# Mutating a nanobody against a DUF2383 domain

A histidine sits on one helix of the target, a DUF2383 domain-containing protein from Mycoplasmatota, with acidic residues and a tyrosine close by. Binding, structures and contacts were all predicted by computer here, and nothing was assayed.

Target sequence: MAENKNALDELNKGCTIGIEAINSLMNKVNNHELKNTLEKLLKIYDKIEDKIHVQYNKYSGEEPHEIGSFEKVMTNYMSNMKTMMDHTDSKIVEVILQGINMGIIEGRKIINNKKIDKAVEKLLKEFIDDQEKIIEDLKKYL

Starting nanobody: EVQLVESGGGVVQPGGSLRLSCVASRITFRLYFMAWYRQTPGNQRDWLATISRNGRSNYADSVKGRFTVSRDNAKNTVYLQMNSLRPEDTALYYCRDEVWGYWGQGTLVTVSS

A model of the two together, with the target as the first chain:
Amino acid sequence: MAENKNALDELNKGCTIGIEAINSLMNKVNNHELKNTLEKLLKIYDKIEDKIHVQYNKYSGEEPHEIGSFEKVMTNYMSNMKTMMDHTDSKIVEVILQGINMGIIEGRKIINNKKIDKAVEKLLKEFIDDQEKIIEDLKKYL
Amino acid sequence: EVQLVESGGGVVQPGGSLRLSCVASRITFRLYFMAWYRQTPGNQRDWLATISRNGRSNYADSVKGRFTVSRDNAKNTVYLQMNSLRPEDTALYYCRDEVWGYWGQGTLVTVSS
């Protein structure tokens, strides 16, 4: 059974979590170079979101994604991020990297295990690749 | 937990118009990817329209050209403008947060003479 809309939903969720995490923390970032890196990451999420939007029409007849255990894990991540006490640049980057890796892991699980069209798989691979490159840029602020 | 509340449903004659609203409260997160669905008794919910964070929209073929989705992010509100309504548009209309899977309670639209 094709799972293209579910894959796009998960990818969209990954982008949304990234955007929300950065938006929640950006005004607390001290290092200007780190701010620029996070703005670059926001642009990556915007680009992927636009490409998801283009693909969604093709799969409009598939059932919408149900709330699952992974959604609850992500909700807890966002809640913990919003209540965190330590707002040093290092801690901010640590929290953002945790979210990035959650998205990469979920993206790989989808590619490895789900029946999806090549166009959808390409978007997932692009998302993962962009995330891995940003991880390298972020490591130096830990 | 996000709470989504639809409003604006009612009774309208064929060819008429209605504007539905979906207001989010108790927001831990911004409204990102939002959608409208409708349901008739005994059937699955049918997707109608999606709107992205940046305002890009997509529509099911059955409503394209007649329905328009829009958003006001400052008010945490998504709208569905429904024009040229037909009896087959009679349904319970729901908004949904496509990222987190939350549904509203629905608002009833009846199109009859």
């Amino acid at each position: 059974m094709a799972e293209n809309k579910n894959a796009l939903d998960e990818l969209n969720k990954g982008c949304t979590i990234g955007i929300e995490a950065i938006n929640s923390l950006m005004n607390k970032v001290n290092n200007h170079e780190l701010k620029n890196t996070l703005e670059k990451l926001l642009k990556i999420y915007d680009k992927i979101e636009d490409k998801i939007h283009v693909q969604y029409n093709k799969y409009s007849g598939e059932e919408p994604h149900e709330i699952g255990s992974f959604e609850k894990v992500m909700t807890n991540y966002m809640s913990n991020m919003k209540t965190m006490m330590d707002h040093t640049d290092s801690k901010i980057v640590e929290v953002i990297l945790q979210g990035i890796n959650m998205g990469i892991i979920e993206g790989r699980k989808i590619i490895n295990n789900k029946k999806i069209d090549k166009a959808v798989e390409k978007l997932l691979k692009e998302f993962i690749d962009d995330q891995e490159k940003i991880i390298e840029d972020l490591k130096k602020y830990l | 937990e996000v709470q989504l509340v639809e409003s604006g449903g009612g009774v309208v004659q064929p060819g008429g118009s209605l504007r539905l609203s979906c207001v989010a409260s108790r927001i831990t997160f911004r409204l990102y990817f939002m959608a409208w669905y409708r349901q008739t008794p005994g059937n699955q919910r049918d997707w109608l329209a999606t709107i992205s964070r940046n305002g890009r929209s997509n529509y099911a073929d059955s409503v394209k050209g007649r329905f328009t989705v829009s958003r006001d992010n400052a008010k945490n509100t998504v709208y569905l403008q429904m024009n040229s309504l037909r009896p087959e548009d009679t349904a319970l209309y729901y908004c949904r947060d496509e990222v987190w899977g939350y549904w509203g309670q629905g608002t009833l639209v009846t199109v009859s003479s």

Numbering is sequential along each chain, without an antibody scheme. That histidine is target H53, which the binder's CDR2 loop met at the outset. CDR1 lay across target T16 to N23, and CDR3 reached K13, I17 and the loop around P64. Each variant was compared with the working design, the best so far.

## 1. T28N and F29L

Predicted binding of the T28N/F29L variant was weaker than that of the starting design. In CDR1, T28 had made a backbone hydrogen bond to target K82, and F29 had rested on E20 and M78. The variant could not be placed reliably, so neither mutation could be singled out.

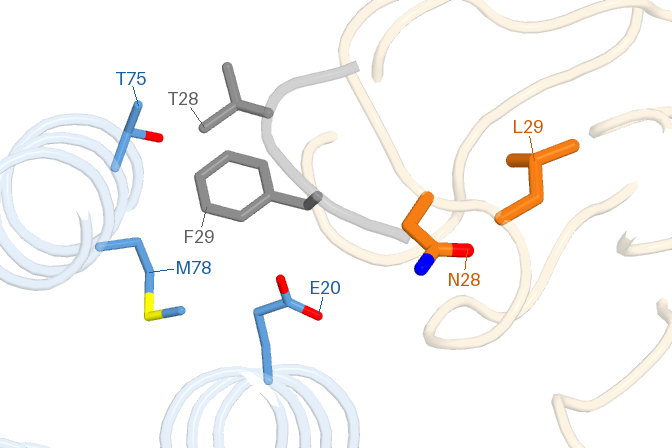
T28N and F29L, laid onto the earlier pose near target E20, T75 and M78, with old side chains gray, new ones orange and target residues blue. These views use one predicted model apiece and draw its polar contacts as dashes; some don't hold up in repeat predictions, and the text doesn't count them.

## 2. E98V

E98V had a favorable predicted effect on binding and entered the working design. This CDR3 glutamate had sat near target D9, a like charge, whereas valine lay against target Y56. Relief of repulsion probably helped. In CDR1, L31 gained contact with target E20, while Y32 lost its packing there and F29 left M78.

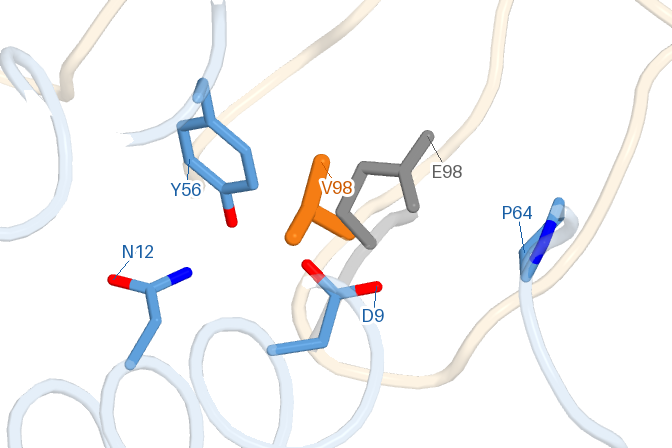
E98V with target D9, N12, Y56 and P64.

## 3. S57T

The S57T variant was modelled as about as good a binder as the working design and was not kept. Both residues hydrogen-bonded to target H53 through the CDR2 backbone, which plausibly made the extra methyl group unimportant.

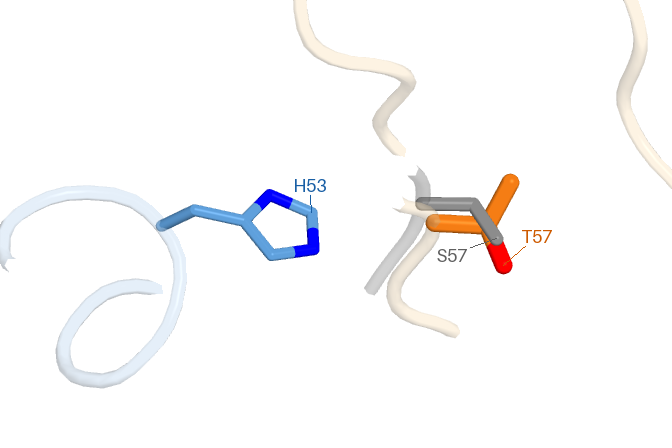
S57T with target H53.

## 4. Y32R and N58E

Y32R with N58E was likely a wash for predicted binding, and neither was retained. Y32 had only grazed target T16, while arginine formed a salt bridge with E20. E58 still lay against target H53 but lacked the asparagine's hydrogen bond to its backbone. Gain and loss may have cancelled.

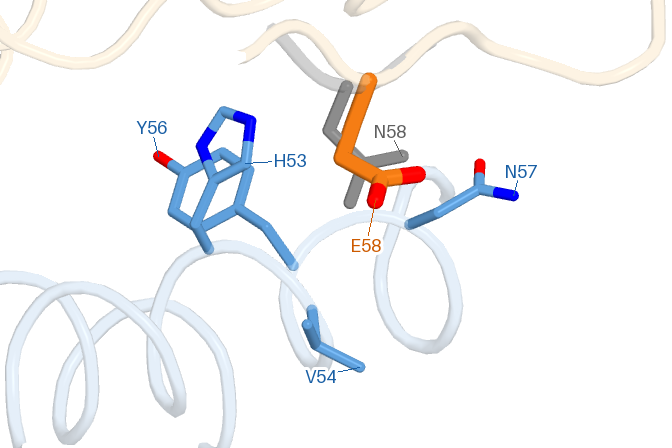
N58E with target H53, V54, Y56 and N57.

## 5. S52H

For S52H, computed binding fell below that of the working design. The small CDR2 serine had just brushed target H53, and the variant had no dependable pose. An imidazole ring may have been too bulky there.

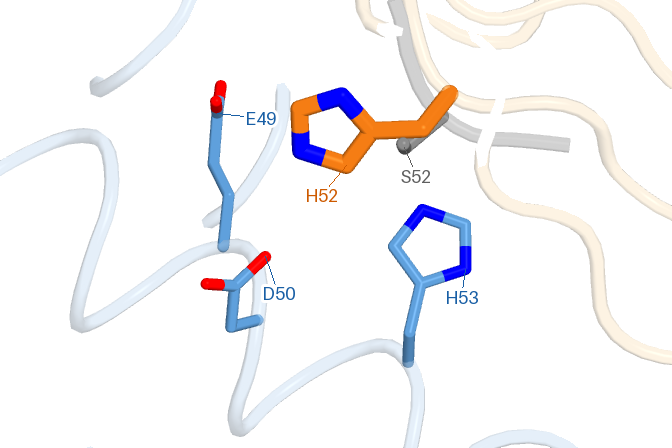
S52H with target E49, D50 and H53.

## 6. Y32H and N54R

The predicted effect of Y32H with N54R was favorable, and both were carried forward. H32, like the tyrosine, hardly reached target T16. N54 had skimmed target D46, whereas arginine formed salt bridges with D46 and D50, although binder R56 lost a backbone hydrogen bond to H53. Charge pairing was the likelier cause, but neither mutation was tested alone.

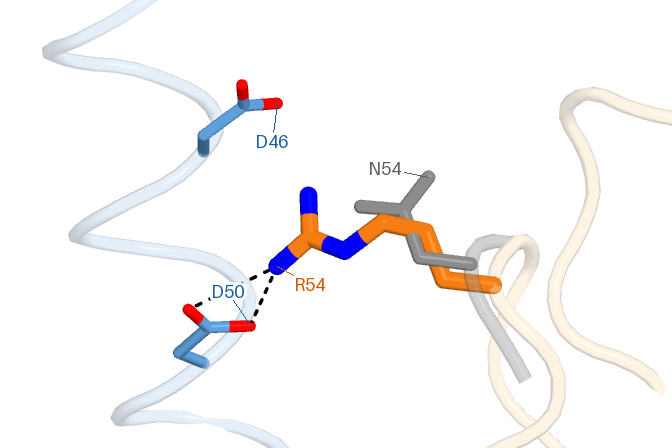
N54R with target D46 and D50.

## 7. F33H and R54Y

The F33H/R54Y variant was a worse predicted binder than the working design. F33 had packed against target N12, E49 and Y56; histidine instead hydrogen-bonded to D9 and N12 and touched P64. Y54 exchanged the arginine's salt bridges for contact with target H53 and Y56. The pose shifted, and framework W47 left target N57 and S60. Either mutation could have been responsible.

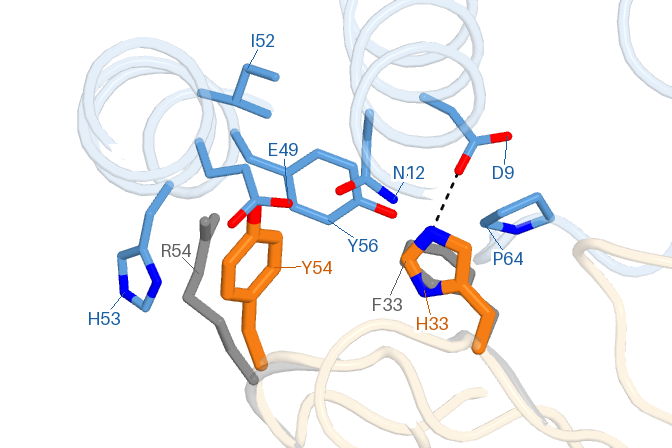
F33H and R54Y, with the old binder laid onto the new pose, near target D9, N12, E49, H53, Y56 and P64.

## 8. R56L and S57T

R56L with S57T was likely an improvement in modelled binding, and both joined the working design. Leucine gave up the arginine's salt bridge with target D50 but packed against D50 and H53. Both new residues made backbone hydrogen bonds to H53. S57T alone had been neutral earlier, suggesting that leucine, or the combination, seated CDR2 better.

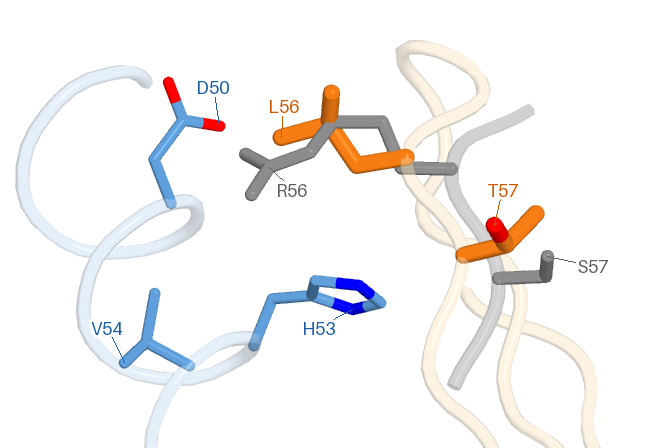
R56L and S57T with target D50, H53 and V54.

## 9. V98I

With V98I, binding was predicted to be weaker than in the working design. Valine now only grazed target D9, N12 and Y56, while isoleucine pressed against Y56. The added contact did not explain the decline, though space may have been tight.

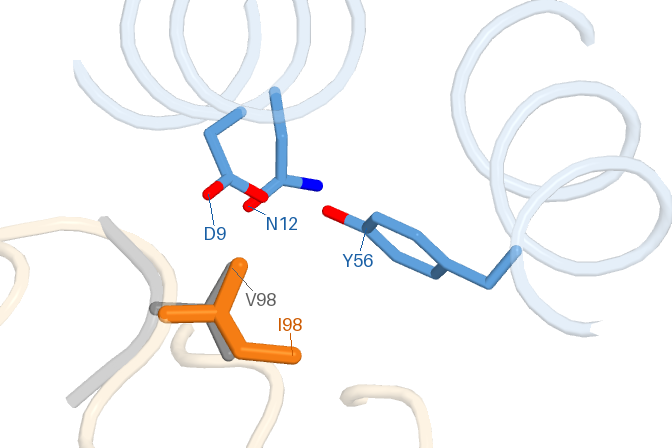
V98I with target D9, N12 and Y56.

## 10. Y59H

Y59H had essentially no computed effect on binding and was set aside. Either ring at this CDR2 position made only glancing contact with target N57, so probably little was at stake.

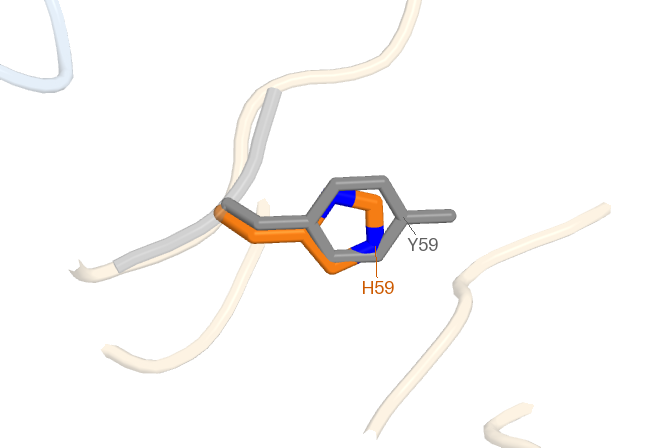
Y59H, with no target residue close enough to draw.

## 11. R53I

The R53I variant was modelled as a far worse binder than the working design. This CDR2 arginine had formed salt bridges with target D46 and E49 and packed against I19 and E49. The variant yielded no trustworthy pose. Short, uncharged isoleucine presumably could not replace that anchor.

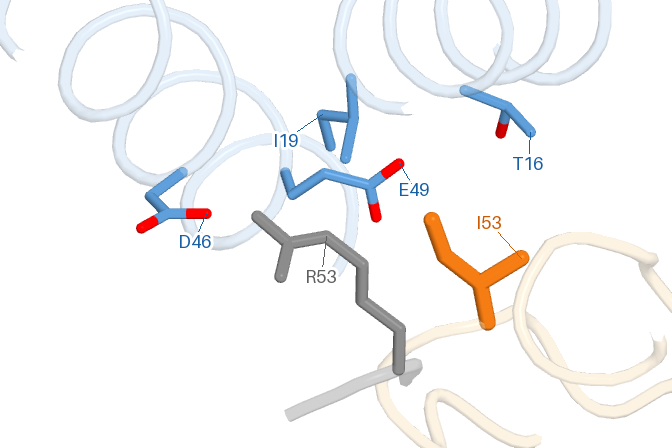
R53I with target T16, I19, D46 and E49.

## 12. V98Y

V98Y was likely a large setback for predicted binding. Tyrosine packed against target D9 and Y56, which valine had only brushed, but binder F33 and R53 lost their packing on E49, and L56 its hydrogen bond to H53. As with isoleucine, extra bulk seemed unwelcome.

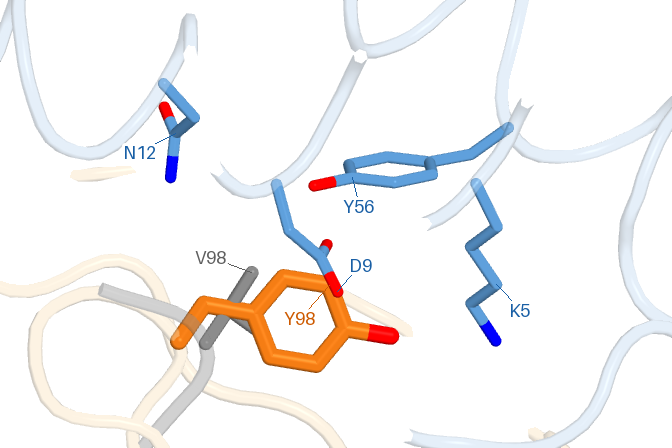
V98Y with target K5, D9, N12 and Y56.

## 13. N58D

Computed binding of the N58D variant was far weaker than that of the working design. Asparagine had packed against target H53 and hydrogen-bonded to its backbone. Aspartate scarcely touched H53 or N57, and binder L56 also lost its bond to H53. Aspartate lacks the amide's hydrogen-bond donor, but so does the glutamate tolerated alongside Y32R. That longer residue had kept its packing, which may explain the difference.

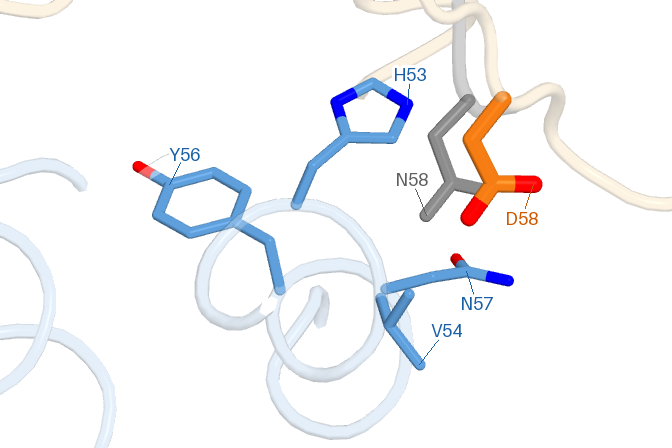
N58D with target H53, V54, Y56 and N57.

## 14. V98E and W100F

The predicted effect of V98E with W100F was strongly unfavorable, and no reliable pose emerged. V98E restored the charge once close to target D9, while W100F shrank a CDR3 ring that had covered target K13, I17, E71 and M74. Both could have contributed.

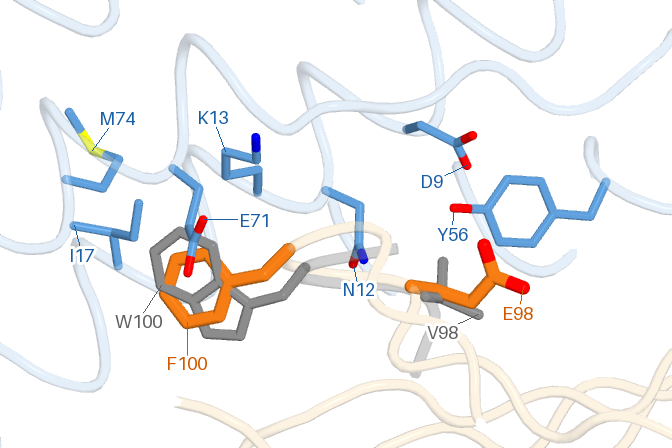
V98E and W100F with target D9, N12, K13, I17, Y56, E71 and M74.

## 15. W100K

The W100K variant was expected to be a worse binder than the working design. Lysine lost the tryptophan's packing and only brushed target E71, forming no salt bridge. The patch around target I17 and M74 apparently preferred a broad, nonpolar surface.

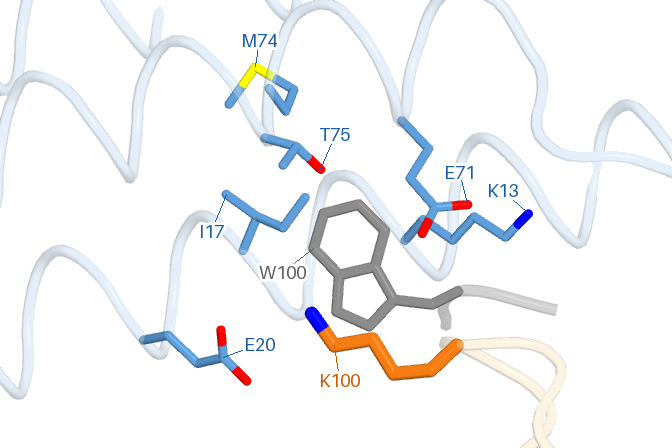
W100K with target K13, I17, E20, E71, M74 and T75.

## 16. T50W

T50W was likely a setback for modelled binding. The CDR2 threonine had rested on target Y56, and tryptophan reached H53 as well. However, binder L56 lost its packing on D50 and its hydrogen bond to H53, suggesting that the large ring displaced its neighbor.

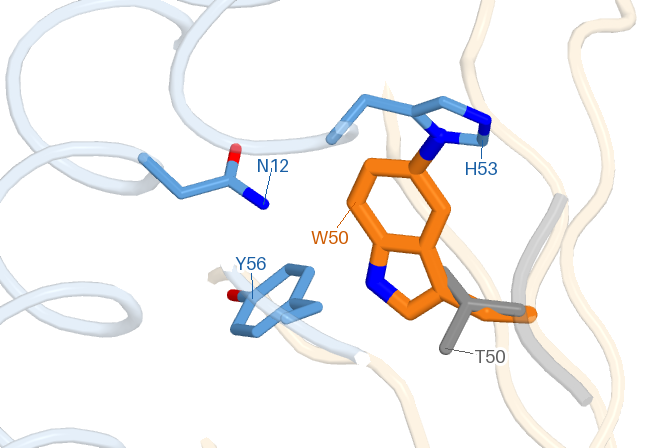
T50W with target N12, H53 and Y56.

## 17. Y59D

Predicted binding with Y59D was on par with the working design, which stayed unchanged. Aspartate, like tyrosine, hardly touched target N57, though binder N58 gained contact there. This side chain again seemed to matter little.

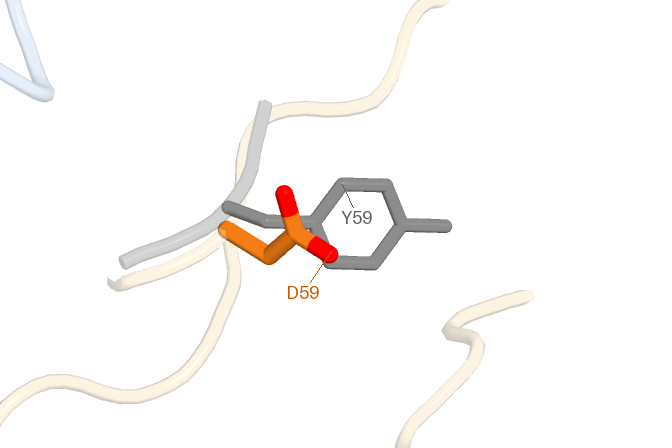
Y59D, with no target residue near enough to draw.

## 18. V99P

V99P had a strongly favorable predicted effect and was kept. Proline preserved the valine's packing on target K13 and T16, added N12, and made a backbone hydrogen bond to H65. In CDR1, R30 and L31 gained contacts with target N23 and H32 with T16, although W100 left E71. Proline restricts the backbone and may have held CDR3 in a fitting shape.

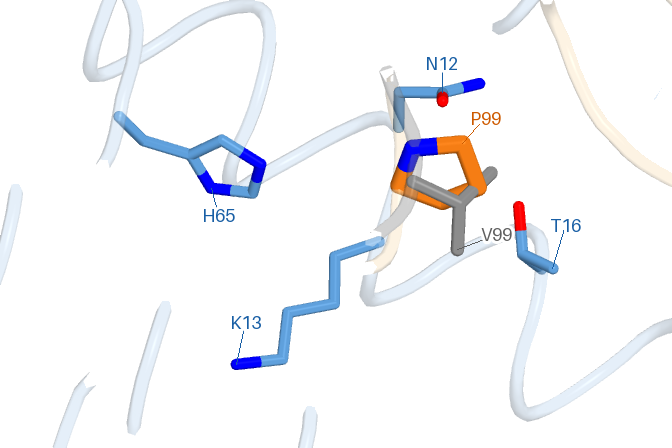
V99P with target N12, K13, T16 and H65.

## The final design

The best design carried Y32H, N54R, R56L, S57T, E98V and V99P. Its predicted binding was far better than the starting nanobody's, and its interface was modelled with confidence.

Final sequence: EVQLVESGGGVVQPGGSLRLSCVASRITFRLHFMAWYRQTPGNQRDWLATISRRGLTNYADSVKGRFTVSRDNAKNTVYLQMNSLRPEDTALYYCRDVPWGYWGQGTLVTVSS

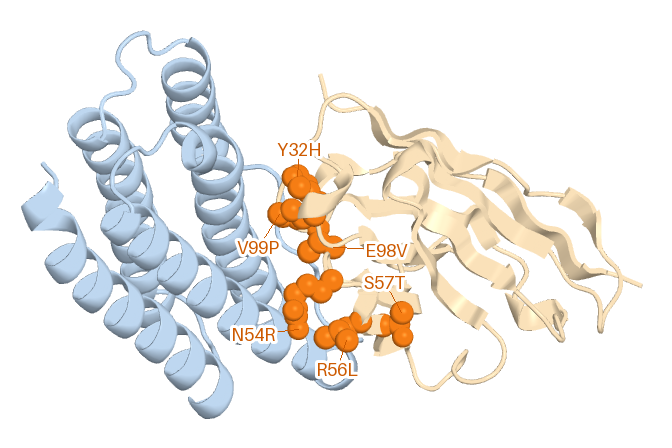
The final complex, with the target pale blue, the binder pale orange and side chains that differ from the start as orange spheres.

## What this target wants

The predictions favored positive charge facing the target's acidic D46, E49 and D50, supplied by binder R53 and probably R54. Around target H53, they favored a close-fitting CDR2, with small residues at 50 and 52, asparagine at 58, and the L56/T57 pair making backbone hydrogen bonds.

In CDR3, they favored compact, uncharged valine at 98, proline at 99 against target N12, K13 and T16, and tryptophan at 100 over I17 and M74. Binder F29 and F33 seemed worth keeping, though each was changed only in a pair. Position 59 tolerated both replacements tried.

The predictions argued against negative charge facing target D9, aspartate at binder 58, loss of R53 or W100, and extra bulk at 50, 52 or 98, even where a larger side chain added contacts of its own.